Engineer: The target is a CheY-like chemotaxis protein from Rhizobiaceae: MPILFYVDDSKDDLFYLDYIRRKQQVDVDLFCFSNPEAAFEALEERLERGDSVPDVLIADLYMPLDSGSSLIARLRRDERFSAMRLGICSGSDAVEDRERALAAGADFYLEKPLDFTGFFRNR

The starting nanobody, numbered sequentially along its chain, is: QWQLVESGGGLVQAGGSLRLSCTASGFTFSDLVMGWYRQTAGNEREWVAGISSGGLTVYADSVKGRFTISRDNAKNTVYLQMNSLKPEDTAVYYCAARVLRDGRWRLYWGQGTPVTVSS

In silico complex, binder last:
Amino acid sequence: MPILFYVDDSKDDLFYLDYIRRKQQVDVDLFCFSNPEAAFEALEERLERGDSVPDVLIADLYMPLDSGSSLIARLRRDERFSAMRLGICSGSDAVEDRERALAAGADFYLEKPLDFTGFFRNR
Amino acid sequence: QWQLVESGGGLVQAGGSLRLSCTASGFTFSDLVMGWYRQTAGNEREWVAGISSGGLTVYADSVKGRFTISRDNAKNTVYLQMNSLKPEDTAVYYCAARVLRDGRWRLYWGQGTPVTVSS
Repeated sequence: MPILFYVDDSKDDLFYLDYIRRKQQVDVDLFCFSNPEAAFEALEERLERGDSVPDVLIADLYMPLDSGSSLIARLRRDERFSAMRLGICSGSDAVEDRERALAAGADFYLEKPLDFTGFFRNR
Repeated sequence: QWQLVESGGGLVQAGGSLRLSCTASGFTFSDLVMGWYRQTAGNEREWVAGISSGGLTVYADSVKGRFTISRDNAKNTVYLQMNSLKPEDTAVYYCAARVLRDGRWRLYWGQGTPVTVSS
């Protein structure tokens, strides 16, 4: 089962993500974090335990004090996490936001509400 | 120490109604996201309904229109009103709480309350 880390400071968006995952019947092991530092700490804990890194990390573009782009850039510079697919999501459809996310090193950009159909295989 | 305690399960005829309750302790209840899951023997737990800390509700398609989730923050309690029950609703029903702890969404489970719907 693929492992997804999701980073978003919004409790409502975390609630709706879990709902969307269940409604779309996406078979993924989902871990949610309210900030980039908590997600990074969990990544390091997995390495220390000898656990696999997540298959995908998706971060919200706009978070207080830290941006999703900053987390993506940090992870992209760290060879320990080079196998992870890195995504940015936003409630915005602005082309400039998509371009900035990809320039920061994201592999993909998703508009909220997220649609996981075809992104992860149903199980 | 935290607890989630379900009650209200039992035996009921098809077409009947039951109201499940789950009382939480050891949490700040108004911060919790609460949910109900159910499980039949040999299967994974199936999500049934959820209610956000702000009172927004969501339902699985199989129960929408028949089940209602609600919360009473003064009593630290979440409810599942189950109407128009069918034999396929027979399961052990679990209360679940999600809480943000150290920047992580944690999921906590109750012990479960069995519901049997006879035809």

Analyst: All structures and binding outcomes here are computed predictions, with nothing measured.

Engineer: What happens with binder Gly50 to Asn plus Ile51 to Phe? Both original CDR2 residues only graze target Phe15.

Analyst: Predicted affinity falls sharply, so the starting design remains the template. No reliable pose emerges, and such faint contacts don't explain the loss.

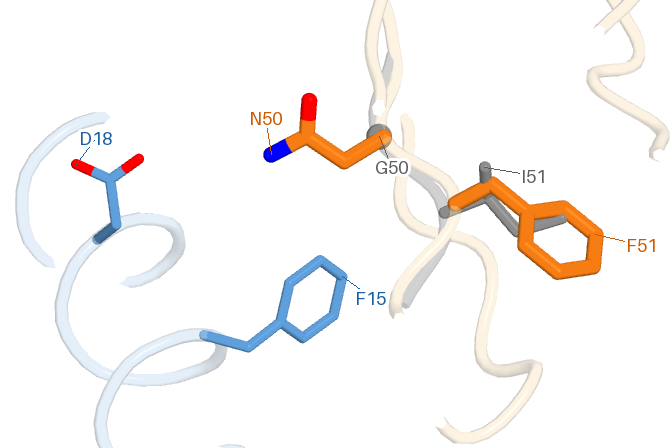
Gly50 to Asn and Ile51 to Phe, overlaid on the template pose near target Phe15 and Asp18, with old side chains gray, new ones orange and target residues blue. Only one of the repeated predictions is pictured each time, with dashes for its possible hydrogen bonds; the text counts only contacts that most of the models share.

Engineer: And Arg104 to Val, in CDR3? The arginine lies against target Phe33 and Ala42 and forms a salt bridge with Glu45.

Analyst: It underperforms badly in silico and cannot be placed with confidence. Valine probably lacks the reach and charge needed here.

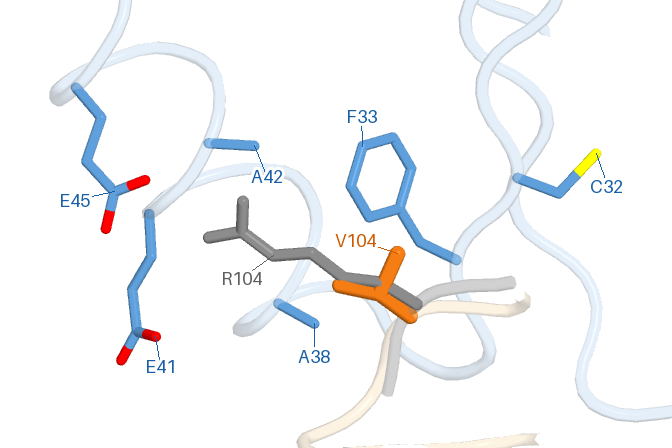
Arg104 to Val, near target Phe33, Ala42 and Glu45.

Engineer: What about Ser53 to Pro? This CDR2 serine has no consistent target contact.

Analyst: Predicted affinity rises sharply, making this the template. Pro53 rests against target Lys11, while binder Ser52 and the Gly54 backbone gain hydrogen bonds to target Asp12. Framework Tyr37 loses its hold on target Arg22. Proline's rigid ring may set the loop in a shape that suits Asp12.

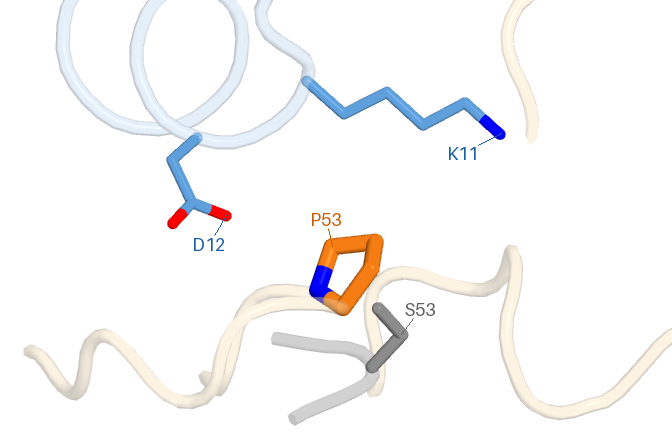
Ser53 to Pro, beside target Lys11 and Asp12.

Engineer: How about Gly54 to Ser with Trp105 to Met? The glycine's backbone bonds to target Asp12, and the CDR3 tryptophan now lies against target Leu14 and Asp18.

Analyst: Predicted binding is greatly reduced, with no dependable pose. Losing either glycine's flexibility or tryptophan's broad ring could be responsible.

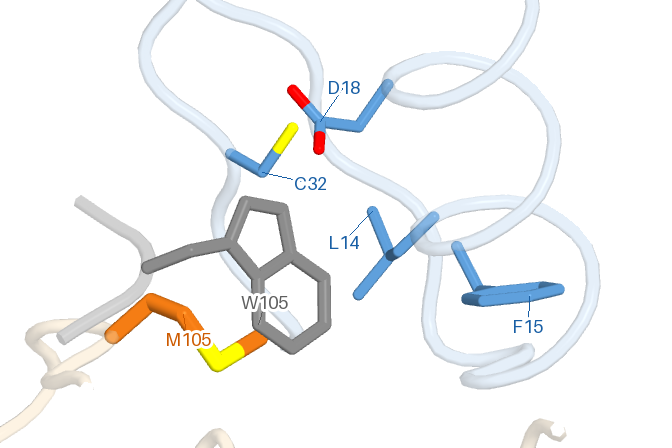
Trp105 to Met, overlaid on the template pose near target Leu14, Phe15 and Asp18.

Engineer: Take Val33 to Tyr with Gly103 to Met. The CDR1 valine touches target Phe15, and the CDR3 glycine makes a backbone-to-backbone hydrogen bond with Cys32, on a target strand.

Analyst: That variant is far inferior by the score, and its placement is uncertain. Tyrosine might crowd Phe15, but the two effects can't be separated.

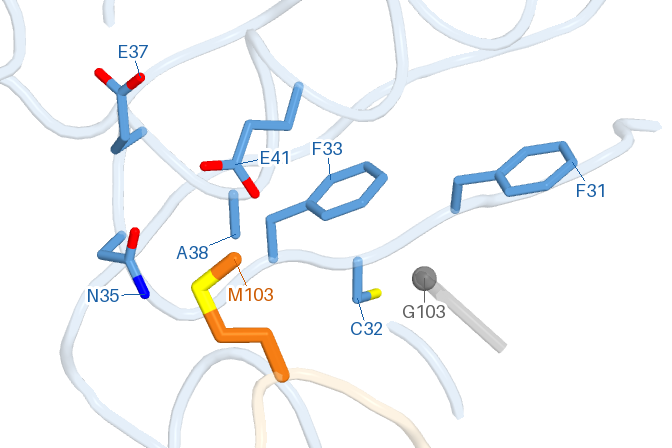
Gly103 to Met, overlaid on the template pose near target Phe31, Cys32 and Phe33.

Engineer: What does Arg104 to Glu do? In this template, the arginine pairs with target Asp29 and leans on Phe31.

Analyst: Predicted affinity falls steeply. Glu104 still touches Phe31, but the salt bridge is gone, and binder Ser52 loses its packing against target Asp12. A negative charge probably suits the neighborhood of Asp29 poorly.

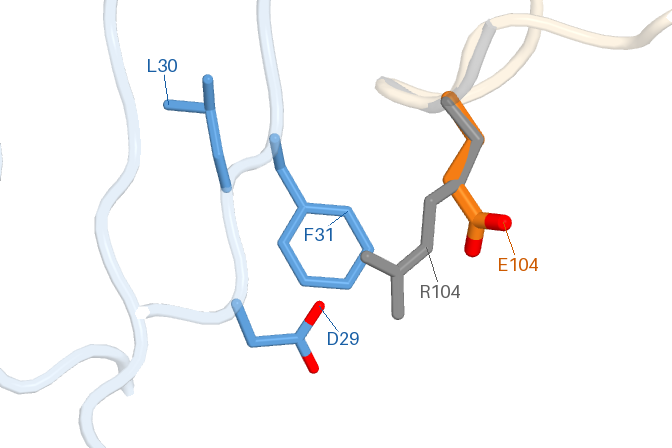
Arg104 to Glu, beside target Asp29 and Phe31.

Engineer: And Ile51 to Glu with Ser52 to Val? The isoleucine skims target Phe15, while the serine touches that ring and hydrogen-bonds to target Asp12.

Analyst: The pair heavily underperforms in silico, giving no trustworthy pose. Valine's branched bulk or a charge at a formerly hydrophobic position could disturb CDR2.

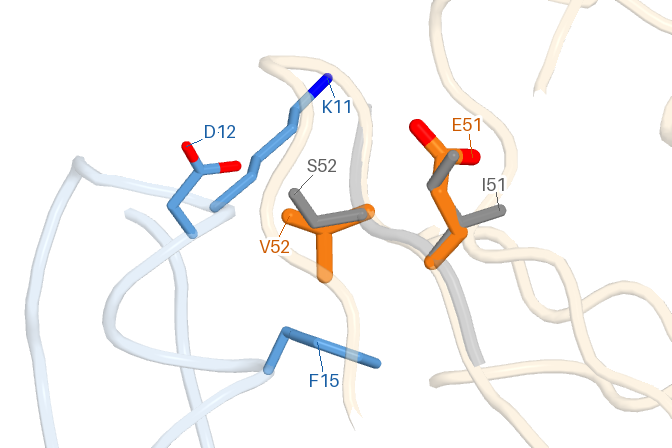
Ile51 to Glu and Ser52 to Val, overlaid on the template pose near target Asp12 and Phe15.

Engineer: What of Arg98 to Glu with Gly103 to Phe? The CDR3 arginine pairs with target Asp18 but sits near positively charged target Arg22. The glycine bonds to target Cys32.

Analyst: Predicted binding is reduced. Glu98 pairs with Arg22 but faces Asp18, trading one repulsion for another. Phe103 keeps the backbone bond and meets target Phe31 and Phe33. Binder Pro53 and Gly54 lose their contacts, which may outweigh the added packing.

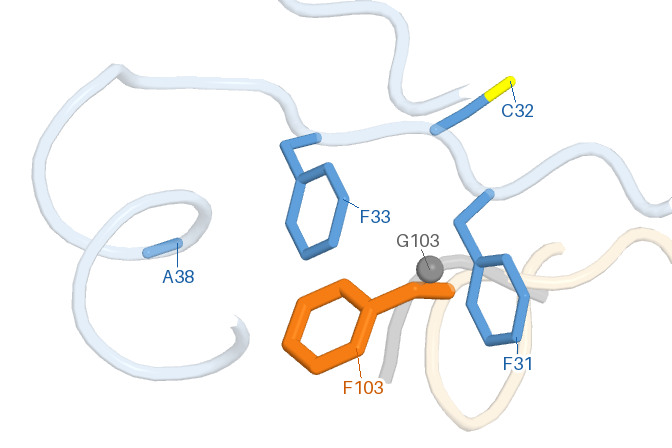
Gly103 to Phe, beside target Phe31, Cys32 and Phe33.

Engineer: Consider Gly54 to Tyr with Gly103 to Leu. These glycines bond through their backbones to target Asp12 and Cys32, respectively.

Analyst: By the score it is far inferior, and no clear pose forms. Either mutation might distort a loop where its backbone meets the target.

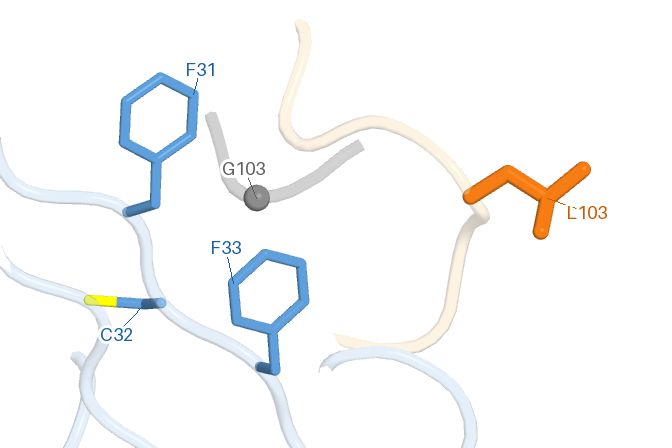
Gly103 to Leu, overlaid on the template pose near target Phe31, Cys32 and Phe33.

Engineer: And Gly103 to Asp alone, at that backbone contact with target Cys32?

Analyst: Predicted affinity falls a long way, leaving the pose unresolved. A carboxylate may be unwelcome near the target's Phe31, Phe33 and acidic Glu41.

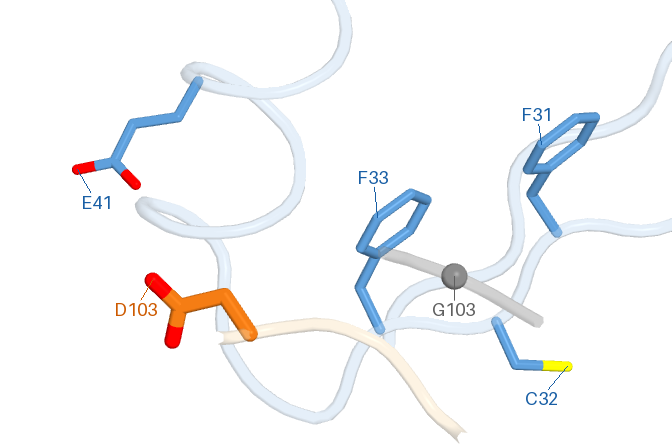
Gly103 to Asp, overlaid on the template pose near target Phe31, Cys32, Phe33 and Glu41.

Engineer: How does Ser52 to Gly fare? The serine hydrogen-bonds to target Asp12 and touches Phe15.

Analyst: It outperforms in silico and becomes the template. Gly52 itself makes little contact, but the backbones of binder Gly55 and Leu56 now also bond to Asp12. Removing the side chain apparently lets the loop close around that carboxylate.

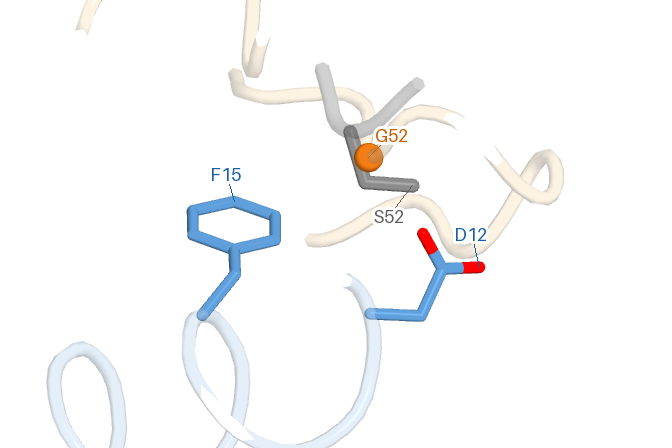
Ser52 to Gly, beside target Asp12 and Phe15.

Engineer: What about Gly50 to Val with Gly103 to Ser? The first glycine grazes target Phe15, and the second bonds to target Cys32.

Analyst: Predicted binding is essentially unchanged, so the template stays. Val50 meets Phe15, and Ser103 keeps the backbone bond while touching target Phe31 and Phe33. Losses may offset this: binder Val58 leaves Phe15, and binder Arg98 no longer pairs with target Asp18.

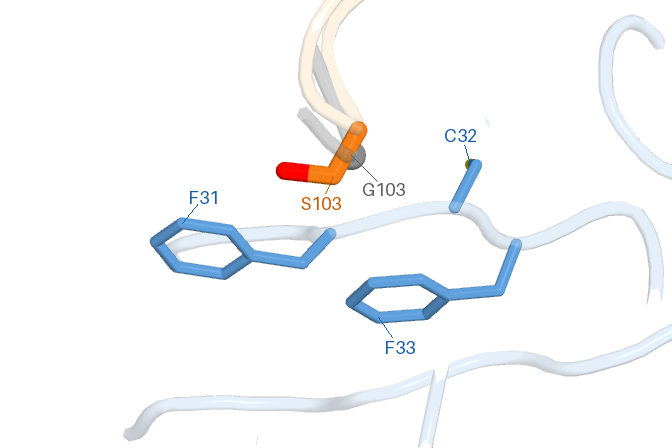
Gly103 to Ser, beside target Phe31, Cys32 and Phe33.

Engineer: And Gly50 to Tyr with Leu56 to Ile? The glycine hardly reaches target Phe15, while the leucine lies against target Asp12 and Tyr16.

Analyst: The score is about level, and neither mutation is kept. Ile56 preserves leucine's contacts. Tyr50 reaches Phe15, but the same Val58 contact and Arg98 salt bridge disappear, suggesting an even exchange.

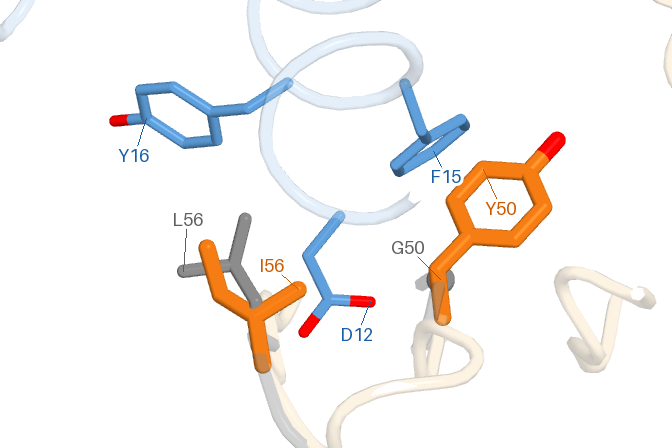
Gly50 to Tyr and Leu56 to Ile, near target Asp12, Phe15 and Tyr16.

Engineer: What does Gly50 to Phe do alone, at that faint contact with target Phe15?

Analyst: Predicted affinity holds roughly steady, and the template stands. Phe50 settles against Phe15, again at the expense of those Val58 and Arg98 interactions. Filling this space seems merely to redistribute contacts.

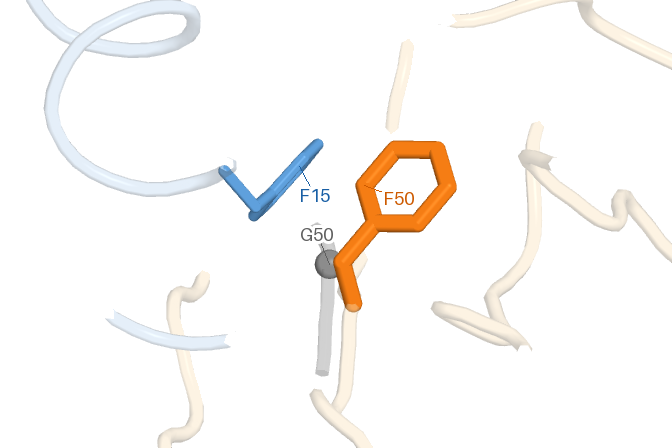
Gly50 to Phe, beside target Phe15.

Engineer: How about Leu56 to Asn? The leucine touches target Tyr16 and Asp12, bonding to the latter through its backbone.

Analyst: Predicted binding is reduced. Asn56 adds a side-chain hydrogen bond to Asp12 but abandons Tyr16. Hydrophobic contact with that ring is probably worth more than the extra bond.

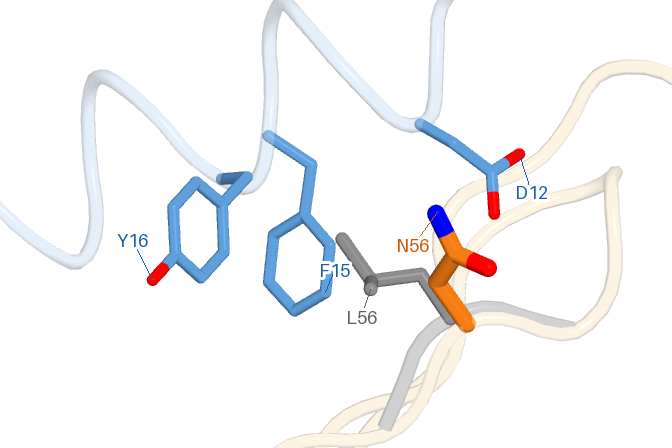
Leu56 to Asn, near target Asp12 and Tyr16.

Engineer: And Gly52 to Asn? The glycine only brushes target Asp12 and Phe15.

Analyst: This variant underperforms by a wide margin in silico. Asn52 presses on Phe15 and the pose shifts. Framework Tyr37 and Trp47 gain contact with target Arg22, but binder Pro53 leaves target Lys11, and binder Gly54 and Gly55 lose their bonds to Asp12. The added side chain likely props the loop away.

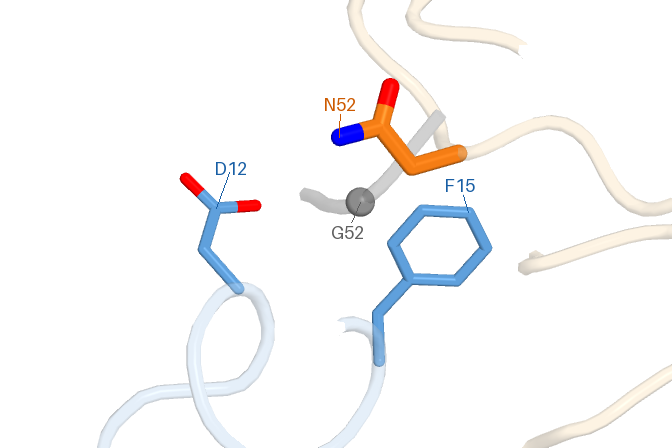
Gly52 to Asn, beside target Asp12 and Phe15.

Engineer: What about Gly103 to Leu by itself, where the backbone bonds to target Cys32?

Analyst: Predicted affinity falls sharply, with no credible pose. Size alone doesn't explain it, since the earlier Phe103 variant kept that bond. Side-chain shape may matter.

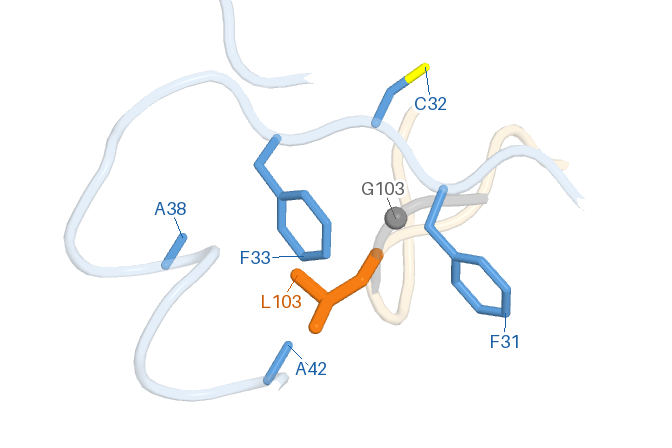
Gly103 to Leu, near target Phe31, Cys32 and Phe33.

Engineer: And Arg98 to Glu with Asp102 to Gly? The arginine pairs with target Asp18 near target Arg22, and the CDR3 aspartate skims target Phe31 and Phe33.

Analyst: Predicted binding is improved, and both mutations enter the template. Glu98 has no persistent target contact, and Gly102 only skims the same rings. Relieving repulsion from Arg22 or easing the CDR3 turn could help, but neither mutation is tested alone.

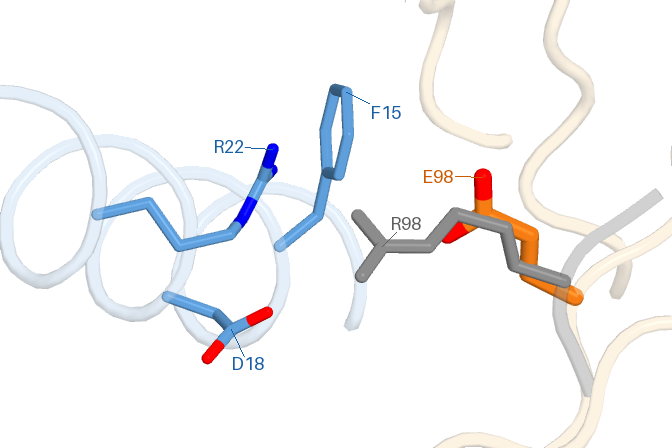
Arg98 to Glu, near target Phe15, Asp18 and Arg22.

Engineer: Which design ranks highest overall?

Analyst: The one combining Ser52 to Gly, Ser53 to Pro, Arg98 to Glu and Asp102 to Gly. It is far superior to the start by the score, with a confidently predicted interface. Its sequence is: QWQLVESGGGLVQAGGSLRLSCTASGFTFSDLVMGWYRQTAGNEREWVAGIGPGGLTVYADSVKGRFTISRDNAKNTVYLQMNSLKPEDTAVYYCAAEVLRGGRWRLYWGQGTPVTVSS

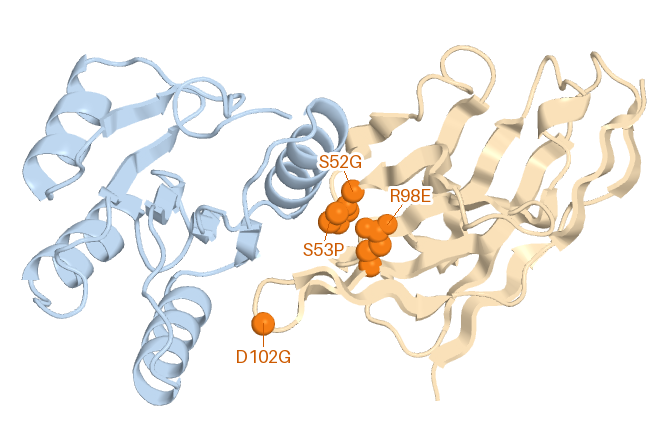
The whole final complex, with the target pale blue, the binder pale orange and side chains that differ from the start as orange spheres.

Engineer: What does this target want from a binder?

Analyst: The predictions favor a CDR2 that grips target Asp12 through the backbone of binder residues 54 to 56, with glycine at 52 leaving room and proline at 53 against target Lys11. Binder position 56 suits a hydrophobic side chain against target Tyr16. Binder Val33, Trp47, Val58 and Trp105 cover the target's helical face around Leu14, Phe15 and Tyr19, though no variant isolates their contributions.

Along the target strand, the predictions favor binder Gly103 bonding to target Cys32 and a positive Arg104 reaching target Asp29, with Glu98 and Gly102 together in the same loop. They argue against asparagine at 52 or 56, leucine or aspartate at 103, and valine or glutamate at 104. Extra bulk at 50 is tolerated alongside Gly52 but brings no predicted gain.